User: The target is a death domain-containing protein from Paraburkholderia: MVPYLSERENSIEHVNATCLRLFDRWCETRSVVPLTYLLRAWPMMNGDPETLRRLATALREIRRQHLHDSNDTAFQEICELSDCVEDLLALSSLPTWLTSGW
The starting nanobody is: QVQLVETGGGLVQPGGSLRLSCTASGFTFEDYYSHWVRQAPGKGLEWLSGIKISTGKKFYADSVKGRFTISRDNAKNTLYLQMNSLQPDDTAVYFCAKLVRDSYGRLYTYWGQGTQVTVSS

Predicted complex (target, then binder):
Amino acid sequence: MVPYLSERENSIEHVNATCLRLFDRWCETRSVVPLTYLLRAWPMMNGDPETLRRLATALREIRRQHLHDSNDTAFQEICELSDCVEDLLALSSLPTWLTSGW
Amino acid sequence: QVQLVETGGGLVQPGGSLRLSCTASGFTFEDYYSHWVRQAPGKGLEWLSGIKISTGKKFYADSVKGRFTISRDNAKNTLYLQMNSLQPDDTAVYFCAKLVRDSYGRLYTYWGQGTQVTVSS
């Protein structure tokens, strides 16, 4: 990892990689609904607000579909991803001058 | 420049068959998955089938399992969807999609433009 990469850039790469693991699992289980939602928003080319918003929405819908299965490791990963994407989206609303030292 | 072009759509009677083709050109990226997805009028996208390239394993949504068959011809760089026992609710625009990784490790999905399938008496 290059030392000057921002924490934000590392988070985006982590989200894309974690989504790939979920994508593999959902293909194995033939999980049409989460695959359909994920295909609309992933992979992210960058962390712009529109892309993050689409992924956040997709993850919320996928999480809602899994509410009754809280012991599933996929559910735990979905919750963690959703939180990460929501945090990235919140940082995107800050003025550029406030985030320039980031 | 990667392009995906679907062909083989058209009008068919209920119970009929069609074979869709998706030919990739300009391909220089490493494939991970190839997929078929459809969008019926007034509805969202529906994932139908995929192949994981590294293993050759094929996956099908329950709604099409037993009726649709996904396959590849690597020599022709072409993905196929054989659709049998078609019914009116299979009417949709059918898209192929490829999940690929470039030489720098970045992930991309490429989509075709879609081909119309209409099942009507």
């Amino acid at each position: 990892m290059v030392p000057y990469l921002s924490e934000r850039e590392n988070s985006i790469e982590h989200v894309n990689a974690t989504c790939l693991r979920l994508f593999d699992r959902w293909c194995e289980t033939r999980s049409v609904v989460p695959l359909t939602y994920l295909l609309r928003a992933w992979p992210m080319m960058n962390g712009d607000p529109e892309t993050l918003r689409r992924l956040a929405t997709a993850l919320r819908e996928i999480r809602r579909q899994h509410l009754h299965d809280s012991n599933d490791t996929a559910f735990q990963e979905i919750c963690e991803l959703s939180d990460c994407v929501e945090d990235l989206l919140a940082l995107s609303s800050l003025p550029t001058w406030l985030t320039s030292g980031w | 420049q990667v392009q995906l072009v679907e062909t083989g759509g058209g009008l068919v009677q209920p119970g009929g068959s069609l074979r869709l083709s998706c030919t990739a050109s300009g391909f220089t990226f490493e494939d991970y998955y190839s997929h078929w997805v459809r969008q019926a009028p007034g509805k969202g996208l529906e994932w139908l089938s995929g192949i994981k390239i590294s293993t050759g394993k094929k996956f099908y949504a329950d709604s099409v399992k037993g009726r649709f068959t996904i396959s590849r011809d690597n020599a022709k760089n072409t993905l196929y969807l054989q659709m049998n026992s078609l019914q009116p609710d299979d009417t949709a625009v059918y898209f192929c999609a490829k999940l690929v990784r470039d030489s720098y490790g970045r992930l991309y999905t490429y989509w075709g433009q879609g081909t119309q399938v209409t099942v009507s008496s």
Where do they meet?

Expert: The site is mostly helical, with a hydrophobic patch including target Leu20, Phe23, Leu39, Trp42 and Pro43 beside acidic Asp24 and Glu28. Numbering is sequential along each chain, not by an antibody scheme. All structures and binding effects here are computed, not measured.

User: What does Thr109Asn do?

Expert: The modelled interface improves, and this variant becomes the working design. In CDR3, threonine grazes target Trp42 and Pro43, while asparagine also brushes Leu39. Such light contacts hardly explain the gain.

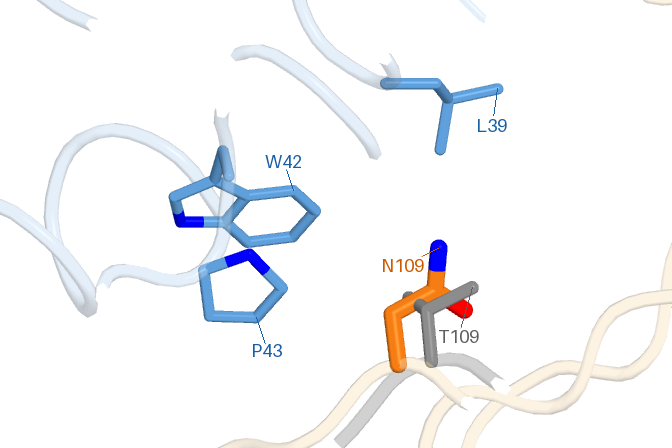
Thr109Asn, with the old side chain gray, the new one orange, and target Leu39, Trp42 and Pro43 blue. In every panel, a dashed line is a polar contact in that particular model; the text goes by what most predictions agree on, which may be fewer bonds.

User: And Leu99Phe + Tyr104Arg + Tyr108Gln?

Expert: Computed binding goes down. Within CDR3, Phe99 still sits against target Phe23, Trp42 and Pro43, and position 104 stays free, but Gln108 gives up tyrosine's packing against target Met45. That loss may contribute, though contacts also shift elsewhere.

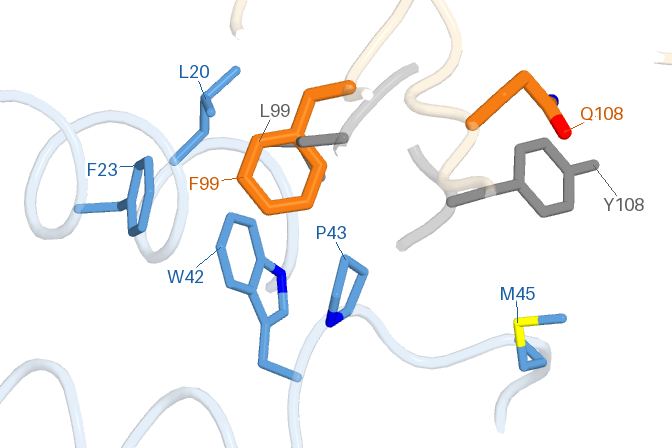
Leu99Phe + Tyr108Gln with target Phe23, Trp42, Pro43 and Met45.

User: What about His35Phe?

Expert: It is predicted to be harmful. Either ring at this CDR1 position rests against target Leu39, so the contacts offer no clear reason.

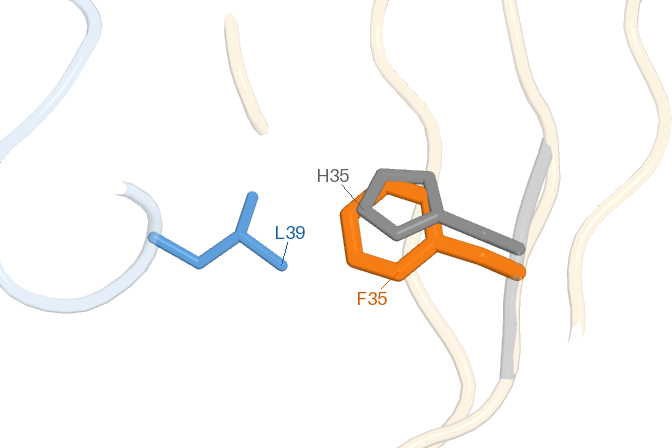
His35Phe beside target Leu39.

User: How does Arg106Tyr fare?

Expert: The modelled interface deteriorates sharply, leaving no reliable binding pose. This CDR3 arginine only skims target Glu13, but its positive charge may supply an attraction that tyrosine lacks.

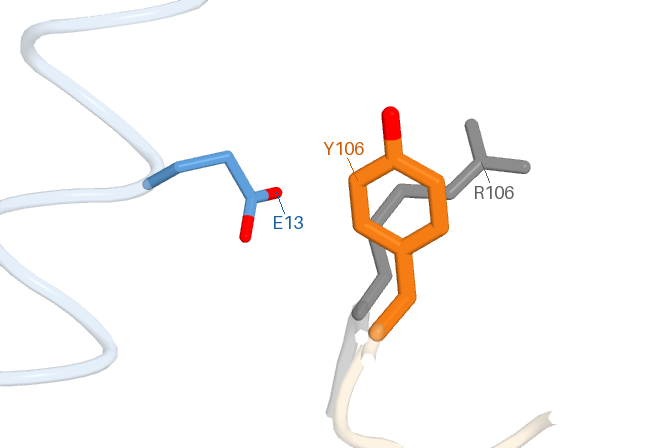
Arg106Tyr near target Glu13.

User: What happens with Tyr32Val + Lys52Tyr + Arg106Asn?

Expert: This variant is expected to be a much weaker binder, and its placement is uncertain. In the working design, CDR1 Tyr32 touches target Leu20 and hydrogen-bonds to Asp24, which also forms a salt bridge with CDR2 Lys52. Replacing both partners and Arg106 plausibly spoils the match to the target's acidic residues.

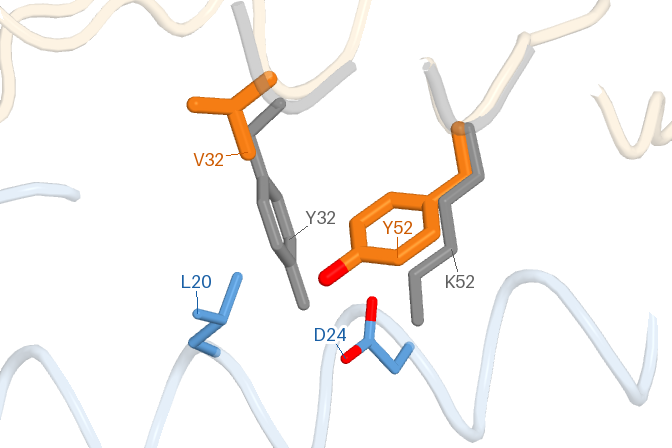
Tyr32Val + Lys52Tyr laid onto the earlier design's pose, with target Leu20 and Asp24.

User: And Tyr33Arg + Lys52His + Arg101Phe?

Expert: The predicted effect is strongly negative, with no dependable pose. Binder Tyr33 normally lies against target Phe23 and Cys27 and hydrogen-bonds to Asp24, whereas binder Arg101 merely grazes target Leu20. Mostly neutral histidine is also a poor substitute in Lys52's salt bridge, but the edits' effects cannot be separated.

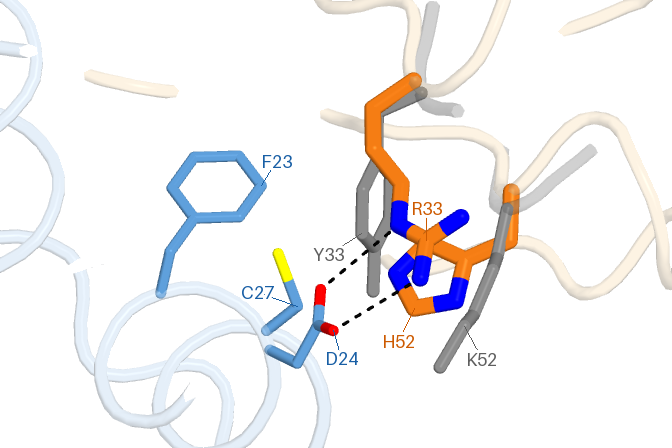
Tyr33Arg + Lys52His with target Phe23, Asp24 and Cys27.

User: What does Phe59Arg do?

Expert: Computed binding goes down. This CDR2 arginine keeps phenylalanine's contacts with target Cys27 and Glu28, reaches Arg30, and adds a salt bridge and a backbone hydrogen bond to Glu28. The nearby positive Arg30 may offset those gains, as may binder Trp111 losing touch with target Leu39.

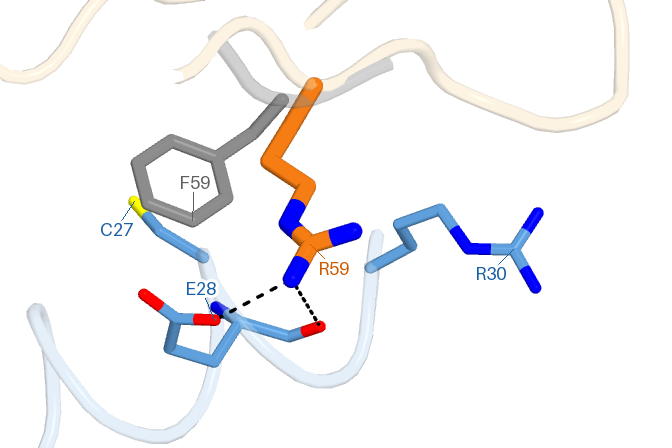
Phe59Arg with target Cys27, Glu28 and Arg30.

User: How about Lys52Glu + Asn109Asp?

Expert: The pair is predicted to be very harmful, and no trustworthy pose emerges. One acid replaces the lysine paired with target Asp24, and the other replaces a neutral residue near hydrophobic target Leu39, Trp42 and Pro43. Charge repulsion and the cost of shedding water are both plausible causes.

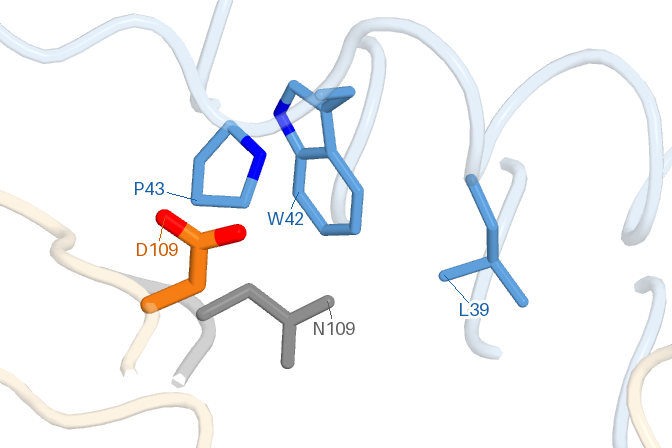
Asn109Asp with target Leu39, Trp42 and Pro43.

User: And Tyr33Leu + Phe59Trp?

Expert: Computed binding goes down steeply, leaving the pose unresolved. Leucine cannot make Tyr33's hydrogen bond to target Asp24, and tryptophan may be too bulky where Phe59 meets target Cys27 and Glu28.

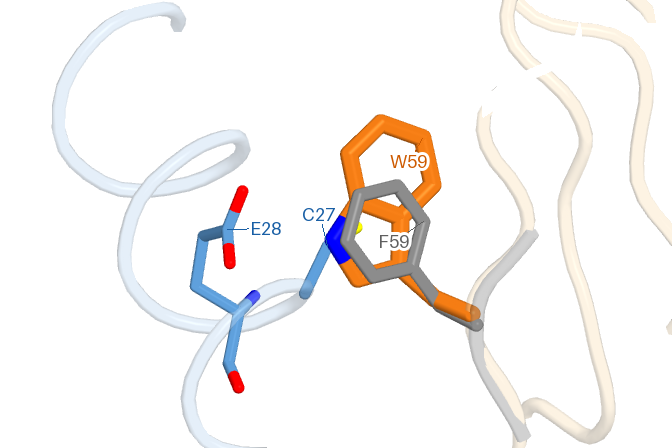
Phe59Trp laid onto the earlier design's pose, with target Cys27 and Glu28.

User: What comes of Tyr104Trp?

Expert: It is predicted to be harmless but no help, so the working design keeps tyrosine. Tyr104 has no lasting partner, while tryptophan reaches target Met1, Val2 and Pro3. Packing against a possibly flexible chain end may be worth little.

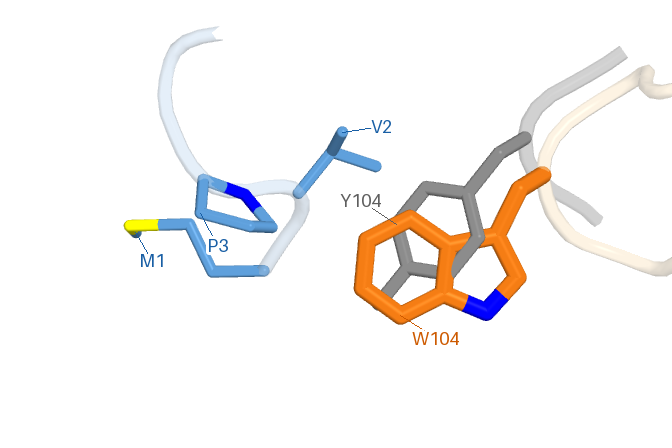
Tyr104Trp with target Met1, Val2 and Pro3.

User: What about Tyr32Ser + Tyr33Gln + Arg106Leu?

Expert: The modelled interface deteriorates badly, with no credible pose. The edits remove two rings that cover target Leu20, Phe23 and Cys27 and hydrogen-bond to Asp24, along with the charge near Glu13. Any of these losses could matter.

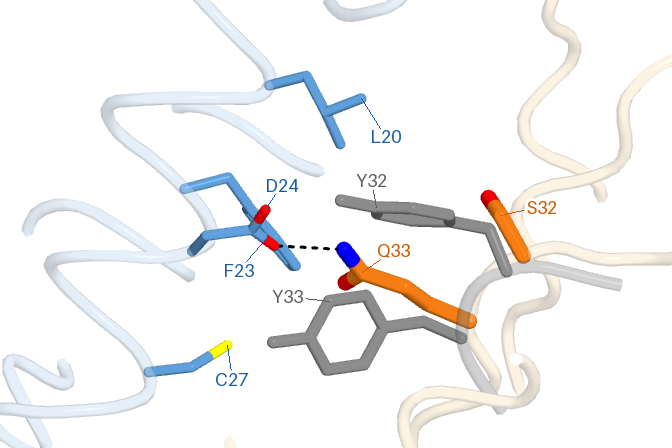
Tyr32Ser + Tyr33Gln with target Leu20, Phe23, Asp24 and Cys27.

User: And Phe59Tyr + Leu99Val + Leu107Tyr?

Expert: A far weaker binder is expected, one that cannot be placed with confidence. In the working design, the two CDR3 leucines together cover target Leu20, Phe23, Trp42 and Pro43. Valine may leave a gap and Tyr107 may crowd the patch, while Tyr59 adds a hydroxyl to the ring beside target Glu28.

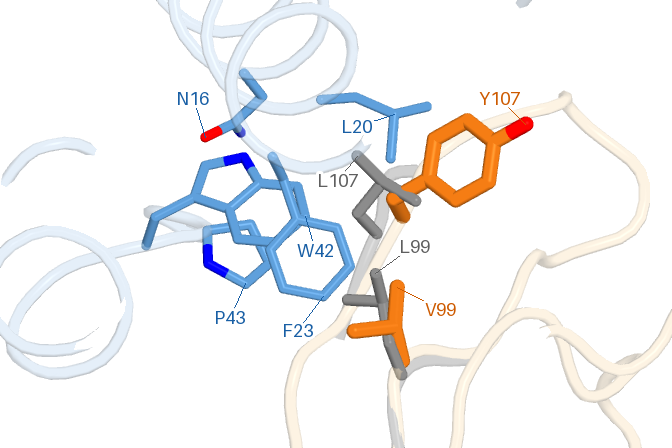
Leu99Val + Leu107Tyr with target Leu20, Phe23, Trp42 and Pro43.

User: How does Tyr33Asn + Leu107Lys fare?

Expert: Its predicted effect is severely negative, and the pose is uncertain. Tyr33's ring against target Phe23 and Leu107's fit against target Leu20 and Pro43 both give way to polar side chains, which probably suit these oily surfaces poorly.

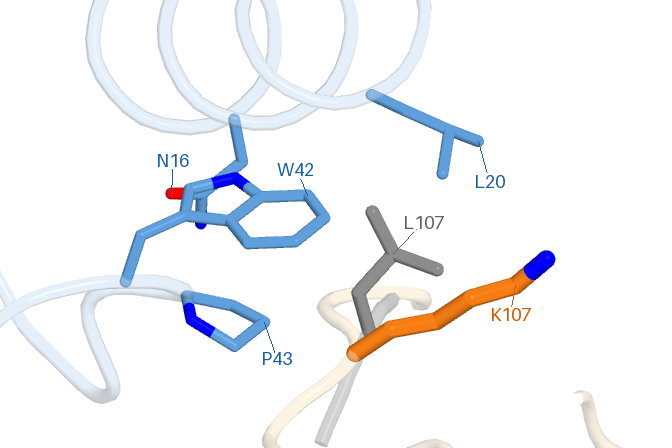
Leu107Lys laid onto the earlier design's pose, with target Asn16, Leu20, Trp42 and Pro43.

User: What happens with Tyr33Trp + Lys52Asp + Phe59Ser?

Expert: Computed binding goes far down, without a settled pose. Possible causes are a larger ring at target Phe23, a like charge facing Asp24, and lost aromatic packing against Cys27 and Glu28.

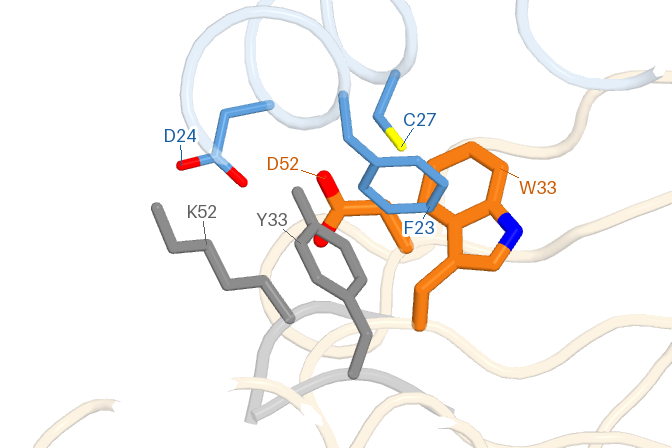
Tyr33Trp + Lys52Asp with target Phe23, Asp24 and Cys27.

User: And just Leu99Val + Leu107Tyr?

Expert: The pair is predicted to be very harmful, again with no reliable pose. Binder Phe59 is intact, so these two edits suffice for the damage. The patch around target Pro43 seems to prefer leucine's shape at one or both positions.

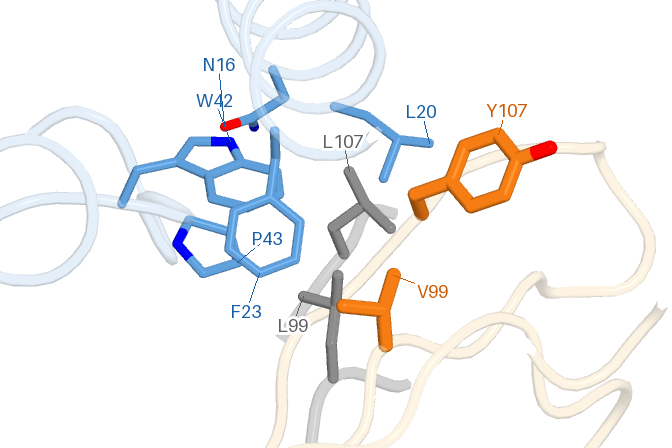
Leu99Val + Leu107Tyr beside target Asn16, Leu20, Phe23, Trp42 and Pro43.

User: What about Leu99Phe + Tyr104Glu?

Expert: The modelled interface deteriorates greatly, and no convincing pose remains. Leu99 nestles against target Phe23, Trp42 and Pro43, while Tyr104 has no regular contact. Phe99 keeps that packing in the earlier variant with Arg104, so bulk alone is an incomplete explanation. Added negative charge may contribute.

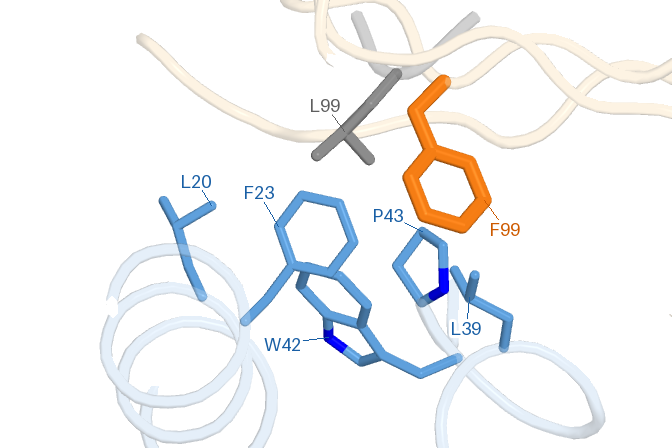
Leu99Phe with target Phe23, Leu39, Trp42 and Pro43.

User: How does Asp31Val + Tyr32Leu fare?

Expert: Computed binding goes up, and both CDR1 edits join the working design. Position 31 has no stable target contact before or after. Leu32 keeps the packing against target Leu20 but loses the hydrogen bond to Asp24, which appears dispensable here. Removing an acid from a loop facing an acidic site may help, though neither edit is isolated.

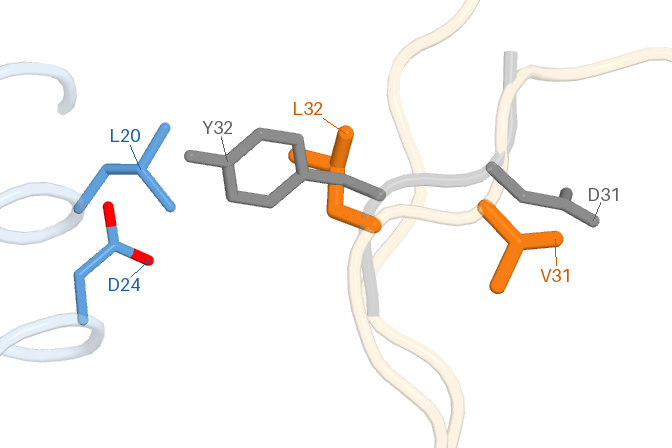
Asp31Val + Tyr32Leu with target Leu20 and Asp24.

User: And Lys58Ile + Tyr104Ser + Asn109Gln?

Expert: This variant is expected to be a stronger binder and becomes the working design. Binder positions 58 and 104 make no lasting contact either way. Asn109 rests against target Pro43 in the preceding design, whereas Gln109 only brushes target Leu39 and Pro43. The contacts do not explain the gain.

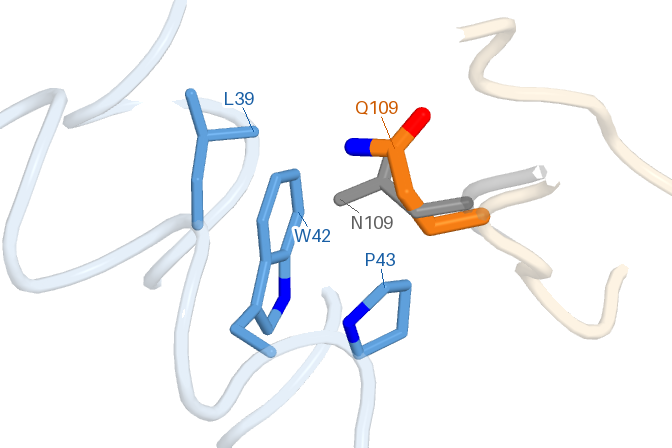
Asn109Gln with target Leu39, Trp42 and Pro43.

User: Which design is best overall?

Expert: It carries Asp31Val + Tyr32Leu + Lys58Ile + Tyr104Ser + Thr109Gln and is expected to be a much stronger binder than the start, with moderate confidence in its modelled interface.
Its sequence is: QVQLVETGGGLVQPGGSLRLSCTASGFTFEVLYSHWVRQAPGKGLEWLSGIKISTGKIFYADSVKGRFTISRDNAKNTLYLQMNSLQPDDTAVYFCAKLVRDSSGRLYQYWGQGTQVTVSS

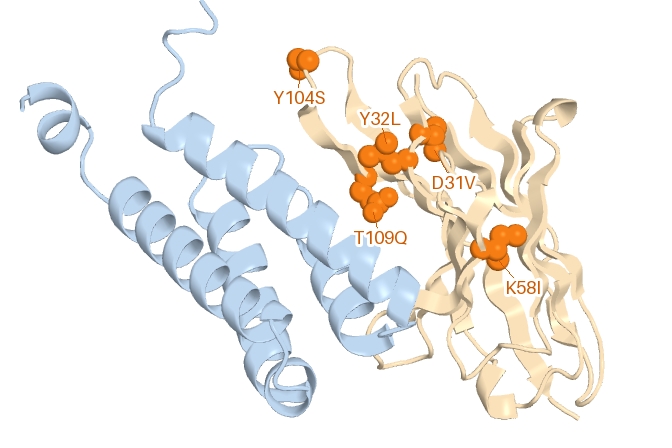
The whole final complex, with the target pale blue, the binder pale orange and side chains that differ from the start as orange spheres.

User: What does this target want from a binder?

Expert: The predictions favor well-fitted hydrophobic side chains bordered by positive charges. Binder leucines 32, 99 and 107 cover target Leu20, Trp42 and Pro43. Binder Tyr33 supplies a ring for target Phe23 and a hydrogen bond for Asp24, while binder His35, Phe59 and Tyr108 meet target Phe23, Cys27 and Met45, respectively. In the final model, binder Lys52, Lys57 and Arg106 pair with target Asp24, Glu28 and Glu13. In the framework, Trp47 lies against target Val32, Leu35 and Leu39, and Asp62 pairs with target Arg30, though no variant tests these two or Lys57.

The predictions leave room for change at binder positions 31, 32, 58, 104 and 109, with a neutral amide at 109 in every improved design. They disfavor Phe35, Arg59 and Tyr106 individually, as well as combinations that replace Tyr33, Lys52, Leu99 or Leu107. Extra contacts alone do not reliably raise computed binding.